# A nanobody against a Methanobrevibacter arboriphilus protein

The starting design is a 115-residue nanobody that sits with its three CDR loops and some framework against the strands and loops of its target, a dinitrogenase iron-molybdenum cofactor biosynthesis domain-containing protein from Methanobrevibacter arboriphilus. All structures and outcomes here are computed, and none has been checked by experiment.

Target sequence: MSYRIAVTSDDGEYVNQHFGQATHFLLFEVEDDGNYEYLGSVKNNPTCNSDEKNKSEQAIALIDDVSILITQNLGKKPLEICIEKGIKPIISYKAIDDALDQAISDYNQ

Starting binder: QVQLQESGGGLVQPGGSLRLSCAASGSTDDIVFMGWYRQPPGKQREWVATIFSSGTIYYADSVKGRFAISRDNAKNTVYLQMNDLKPEDTAVYYCNADTDTTESWGQGTQVTVSS

Here is the predicted structure of the unmutated complex.
């Protein structure tokens, strides 16, 4: 059973963006064997003249098919939206490979 | 804004090699990543490889071990070395560049792998 993970990052190496300032979601698909494949990125425009609620809803709508969101920080409003949509948030500053490995290990348990 | 020009496409036999180039000009300091996509005949465009300004590289599983992306920062040029080419690699190959706010595409270069 495959699933997707979104990571907030603009360097492709580290989880280096806070959710509220994120410009890119990097998408990964996790296969049944626990290996993952990078799918590409989705650009987020966090300054669409929206208040914090609309901004959070718009950003999460871009990744509403993921099971896990890995980010440096996640405020109260986007956390509530993740819970409503069944997206598990993970806070990390690690290298993306390390953060993905940990998230995948935890997901299988 | 960033302008992109691809080159290096052509006709090659199965098992052969080609090297694609993508020269970037304009506002190149703002580039977050560059990469390659391809559009096979009658199919949707699919992602091939990405190189971030950090130097981090990702490949699609279908090309891992056969394709290598690289960048020459002095020339603002990204390369795709394609080895062990197969008929299913036949496509128009597009270079792209992404900033925080914009996305730029080249006009594409045809790669045909046929015996």

Numbering runs sequentially along each chain, without an antibody numbering scheme. The binder's CDR2 covers the target's loop from Asp10 to Gly12 and nearby Leu26, Phe28 and Tyr38. CDR1 touches target Asp10, His24 and Ser41, while CDR3 reaches Thr23, His24 and Lys43. Framework residues Trp47 and Asp61 rest on target Tyr38 and Glu37, respectively.

Each step makes substitutions in the binder and compares the result with the best design so far.

## CDR2 and CDR3

Q: Imagine the starting binder with S54G and T99S. How would its predicted affinity compare?

A: It is lower. Ser54 in CDR2 hydrogen-bonds to the backbone of target Asp11, and the backbone of Thr99 in CDR3 bonds to target Lys43. The variant has no reliable pose. Glycine removes a hydroxyl and may loosen the loop, but neither substitution is tested alone.

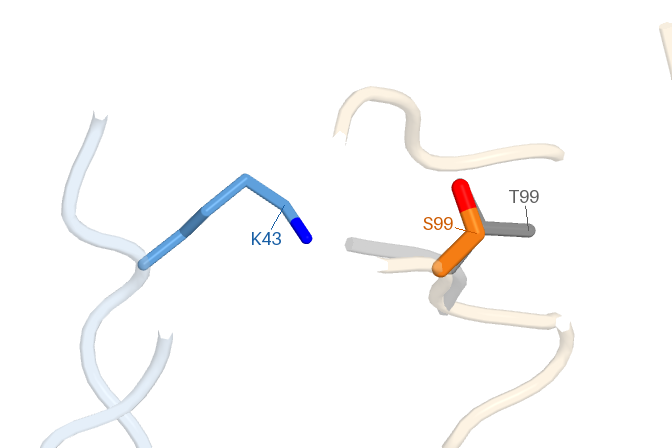
T99S near target Lys43, with the old side chain gray, the new one orange and target residues blue. Dashes in these pictures mark polar contacts in a single prediction; the text counts only contacts that most of the models share.

Q: Does the variant with F52T and Y58F enhance predicted binding?

A: No, it reduces it greatly. In CDR2, Phe52 lies against target Asp10, Asp11, Gly12 and Leu26. Tyr58 lies against target Gly12, Phe28 and Tyr38 and hydrogen-bonds to the Gly12 backbone. Losing the first ring and the second's hydroxyl together may explain why no convincing pose emerges.

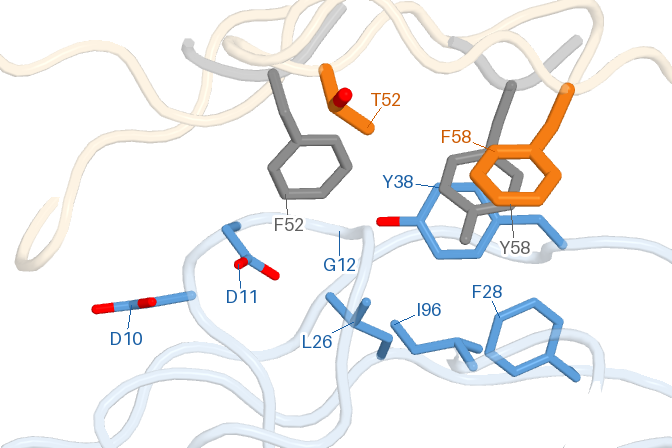
F52T and Y58F near target Asp10 to Gly12, Leu26, Phe28 and Tyr38.

Q: Are Y58V and D98W expected to increase affinity?

A: No; a large decrease is expected. Asp98 in CDR3 hydrogen-bonds to target His24 and forms a salt bridge with Lys43. Tryptophan lacks that charge, while valine lacks Tyr58's ring and hydroxyl. The placement becomes uncertain, and either substitution could be responsible.

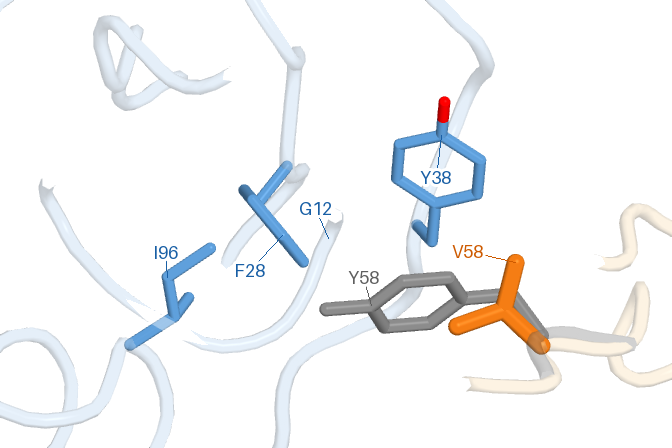
Y58V laid onto the earlier design's pose, near target Gly12, Phe28 and Tyr38.

Q: With D98N alone, how would predicted affinity compare?

A: It is lower, and the pose is again unreliable. Asparagine keeps roughly aspartate's shape but cannot form a salt bridge with target Lys43, which suggests that negative charge is useful here.

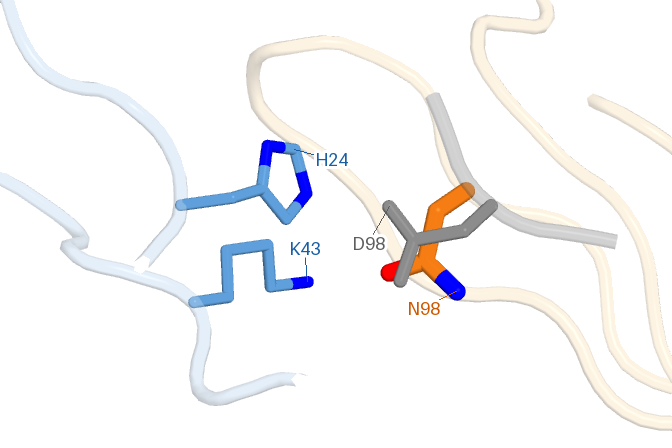
D98N near target His24 and Lys43.

## CDR1, CDR2 and the target's acidic loop

Q: Do V32L and T56V enhance predicted binding?

A: Yes, and this becomes the best design so far. In CDR1, Val32 touches target Asp10 and His24, whereas Leu32 keeps only Asp10. In CDR2, Val56 retains threonine's contact with target Gly12 and adds Glu13. Binder Phe33 loses contact with target Ser41. Swapping a hydroxyl for a methyl may improve packing at position 56, but the gain belongs to the pair.

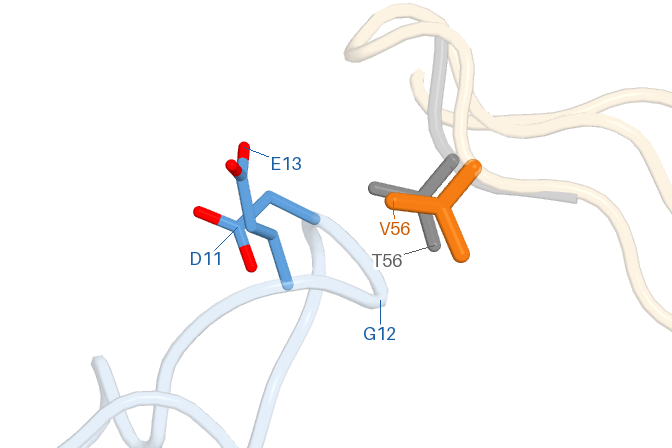
T56V near target Asp11, Gly12 and Glu13.

Q: Is adding T50R and Y58L expected to increase affinity?

A: No; a large decrease is expected, with no dependable pose. Thr50 in CDR2 only grazes target Tyr38, and a long, charged arginine may be hard to fit there. Leucine also gives up Tyr58's hydrogen bond to target Gly12, so the cause remains ambiguous.

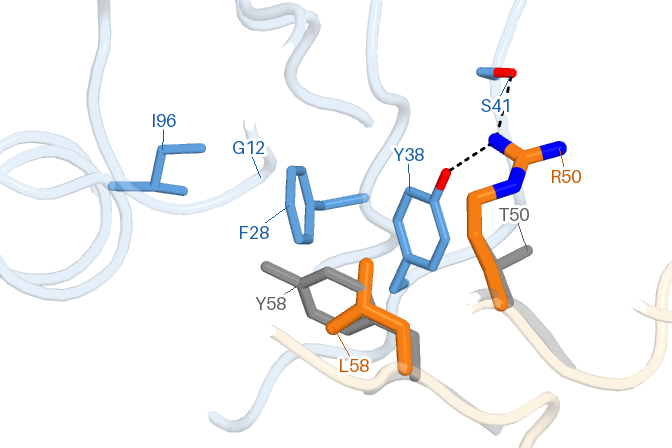
T50R and Y58L near target Gly12, Phe28, Tyr38 and Ser41.

Q: Imagine F52Y and Y58R instead. How would predicted affinity compare?

A: It is far lower. Position 52 gains a hydroxyl beside the target's loop and Leu26, and a flexible, charged side chain replaces the ring against target Phe28 and Tyr38. Both may disturb the packing, though the pose is too uncertain to show how.

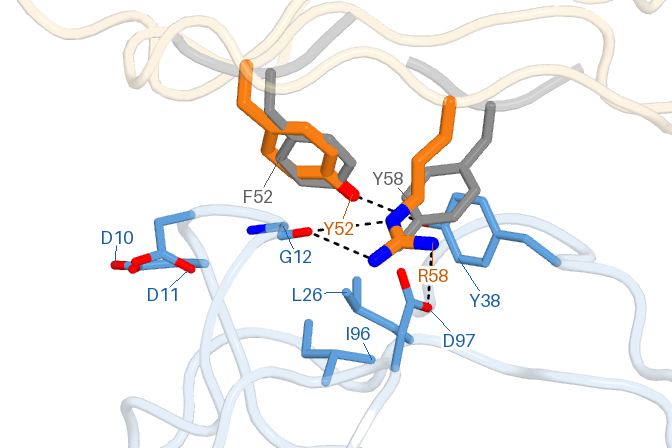
F52Y and Y58R near target Asp10 to Gly12, Leu26 and Tyr38.

Q: Does combining F52W with Y58L enhance predicted binding?

A: No, it is about the same, and the pair is not kept. Trp52 gives up target Asp10, keeps Asp11, Gly12 and Leu26, and reaches Tyr38. Leu58 touches only Tyr38, losing Phe28 and the Gly12 hydrogen bond.

Elsewhere, binder Trp47 meets target Gly40, Asp98 settles against target His24, and the Asp100 backbone bonds to target Lys43. These contacts and the larger ring may offset the losses. Leu58 can evidently be tolerated in some combinations.

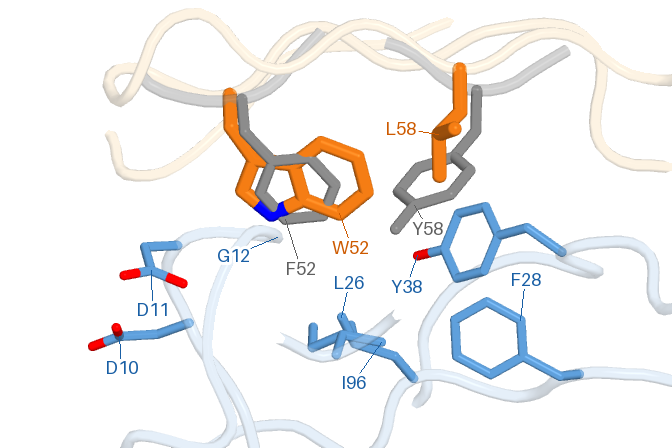
F52W and Y58L near target Asp10 to Gly12, Leu26, Phe28 and Tyr38.

Q: Is F52Y alone expected to increase affinity?

A: No; a decrease is expected. Tyr52 stays against the target's loop and gains a hydrogen bond to target Tyr38, but leaves Leu26. Binder Leu32 also loses target Asp10. The new bond apparently does not repay the lost packing.

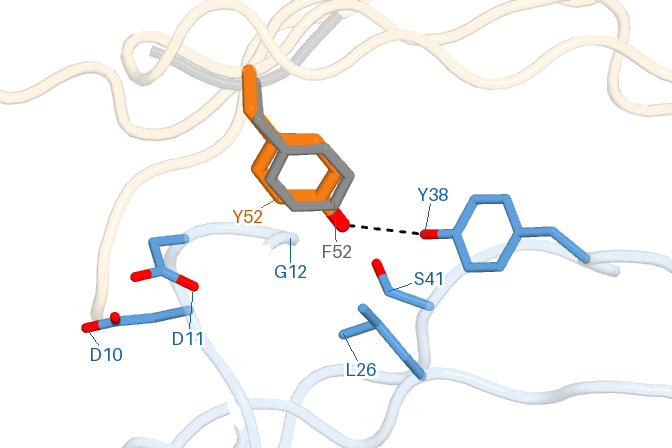
F52Y near target Asp10 to Gly12, Leu26 and Tyr38.

Q: With only Y58Q, how would predicted affinity compare?

A: It is lower. Gln58 touches target Tyr38 but loses Phe28 and the Gly12 hydrogen bond, while binder Phe52 loses target Asp10. Tyrosine probably suits this site because it combines a broad packing surface with a well-placed hydroxyl.

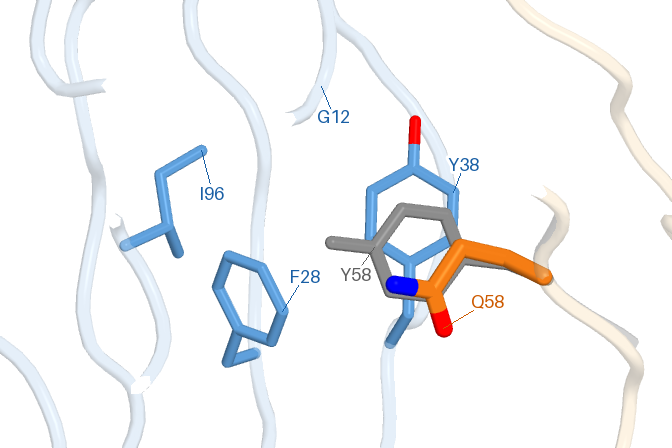
Y58Q near target Gly12, Phe28 and Tyr38.

## Around target His24, Lys43 and Asp10

Q: Do F33Y and T102R enhance predicted binding?

A: No, they reduce it, leaving no trustworthy pose. In the best design so far, Phe33 in CDR1 rests on target His24, and the backbone of Thr102 in CDR3 bonds to target Lys43. Arginine might repel that lysine, or the added hydroxyl might fit poorly; this step cannot distinguish the two.

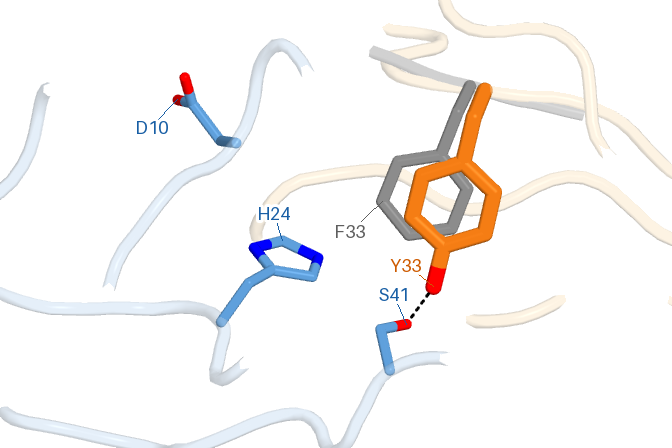
F33Y near target Asp10, His24 and Ser41.

Q: Is T102S expected to increase affinity?

A: No; little change is expected, and Thr102 stays. Ser102 only brushes target Lys43 and loses the backbone hydrogen bond, so that bond seems to contribute little.

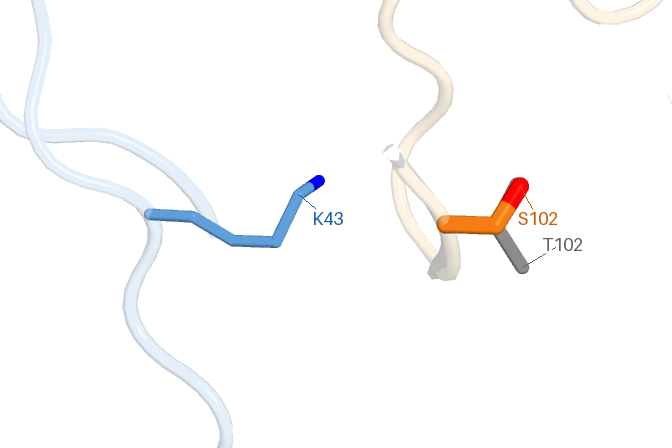
T102S near target Lys43.

Q: Imagine adding S54N and D100H. How would predicted affinity compare?

A: It is higher, and both are carried forward. Asn54 keeps serine's hydrogen bond to the target's Asp11 backbone and adds one to Glu13. In CDR3, His100 keeps aspartate's contact with target Thr23, hydrogen-bonds to Asp10, and bonds through its backbone to Lys43. Binder Trp47 and Tyr58 gain packing against target Gly40 and Gly12, respectively.

Asparagine's longer reach and the removal of a negative charge near the acidic loop are both plausible contributors.

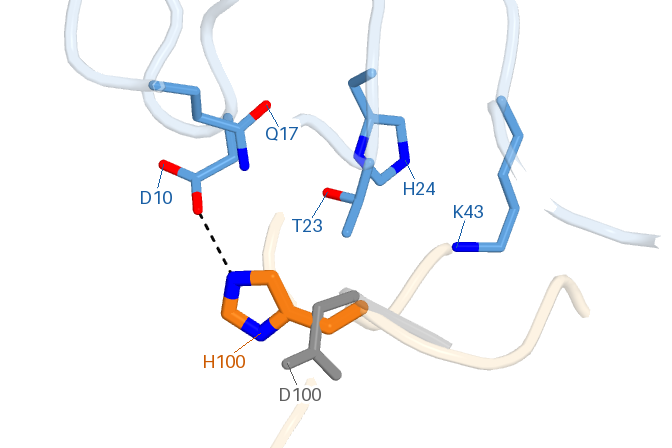
D100H near target Asp10, Thr23, His24 and Lys43.

Q: Does H100A enhance predicted binding?

A: No, it is roughly unaltered, and His100 stays. Ala100 loses target Asp10 and Thr23 but keeps the backbone bond to Lys43. Histidine's side-chain contacts therefore seem dispensable. The previous gain may owe more to Asn54 or to removing aspartate.

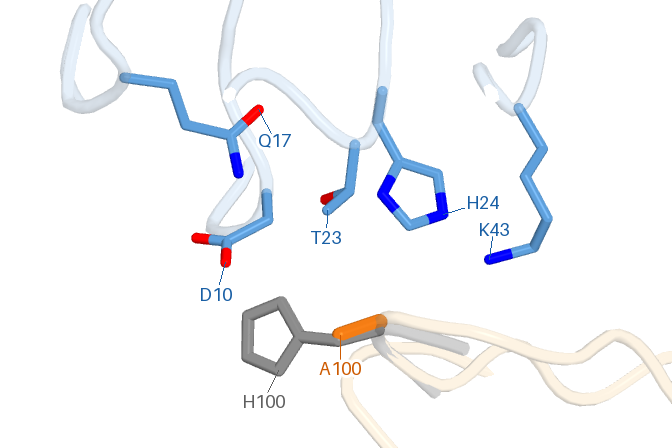
H100A near target Asp10, Thr23, His24 and Lys43.

## CDR1 and the tip of CDR2

Q: Are F33L and N54Q expected to increase affinity?

A: No; a decrease is expected. Where Phe33 rests on target His24, Leu33 only skims His24 and Ser41. Gln54 touches target Asp11 but loses asparagine's hydrogen bonds to Asp11 and Glu13. Binder Leu32 also loses target Asp10. Leucine may cover too little and glutamine may be too long, but their effects are not separated.

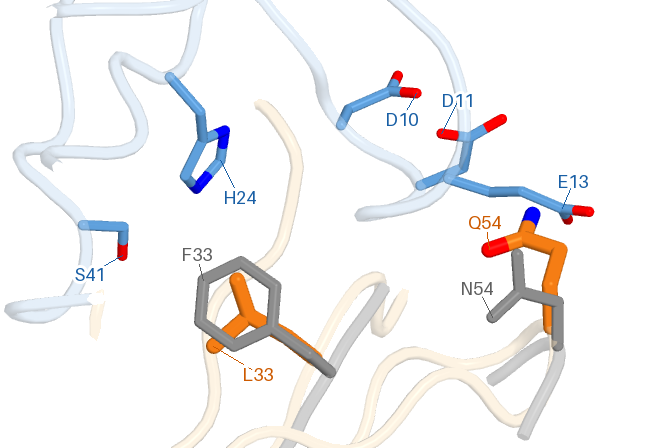
F33L and N54Q near target Asp10, Asp11, Glu13, His24 and Ser41.

Q: With S53R alone, how would predicted affinity compare?

A: It is higher, and the substitution is kept. Neither serine nor arginine at this CDR2 position touches the target consistently, and binder Thr99 loses its backbone bond to target Lys43. The contacts do not explain the gain, although longer-range attraction to the acidic loop is possible.

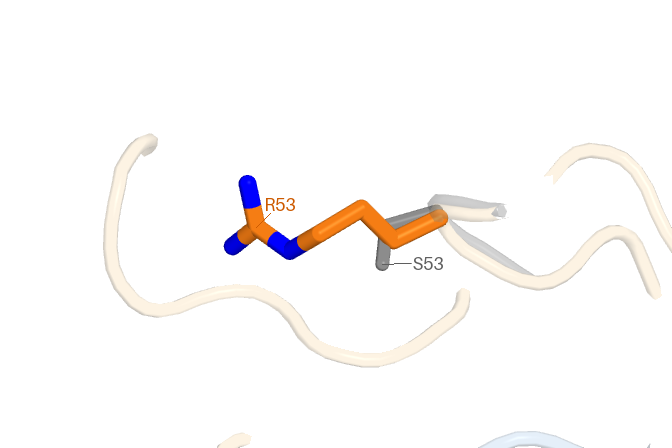
S53R, with no target residue close enough to be drawn.

## The complete interface

The best design overall carries V32L, S53R, S54N, T56V and D100H. Its predicted binding is far stronger than the starting design's, and its interface is modelled with confidence.

Final binder: QVQLQESGGGLVQPGGSLRLSCAASGSTDDILFMGWYRQPPGKQREWVATIFRNGVIYYADSVKGRFAISRDNAKNTVYLQMNDLKPEDTAVYYCNADTHTTESWGQGTQVTVSS

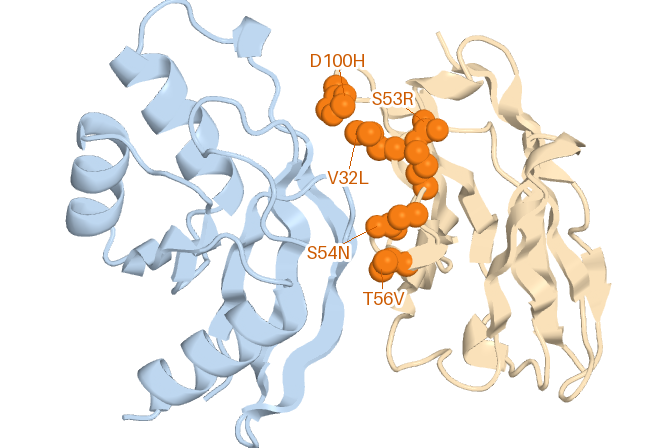
The final complex, with the target pale blue, the binder pale orange and side chains that differ from the start as orange spheres.

## What this target wants from a binder

The predictions favor an aromatic core in CDR2: Phe52 against the target's loop and Leu26, and Tyr58 against Phe28 and Tyr38 with a hydrogen bond to the Gly12 backbone. Trp52 with Leu58 is a comparable alternative. Framework Trp47 extends the packing along target Tyr38 to Gly40.

Around that core, they favor a short hydrogen-bonding side chain at 54, nonpolar Leu32 and Val56, and Phe33 against target His24, though these preferences come from paired substitutions. Position 98 favors aspartate, which bonds to target His24. Position 100 accepts histidine or alanine, both bonding through the backbone to target Lys43. Arg53 is favored without steady contact.

The clearest substitutions to avoid are F52Y, Y58Q and D98N, each of which weakens predicted binding alone. Most pairs that replace Tyr58 cause large predicted losses, and a new hydrogen bond is no guarantee of improvement when packing is given up for it.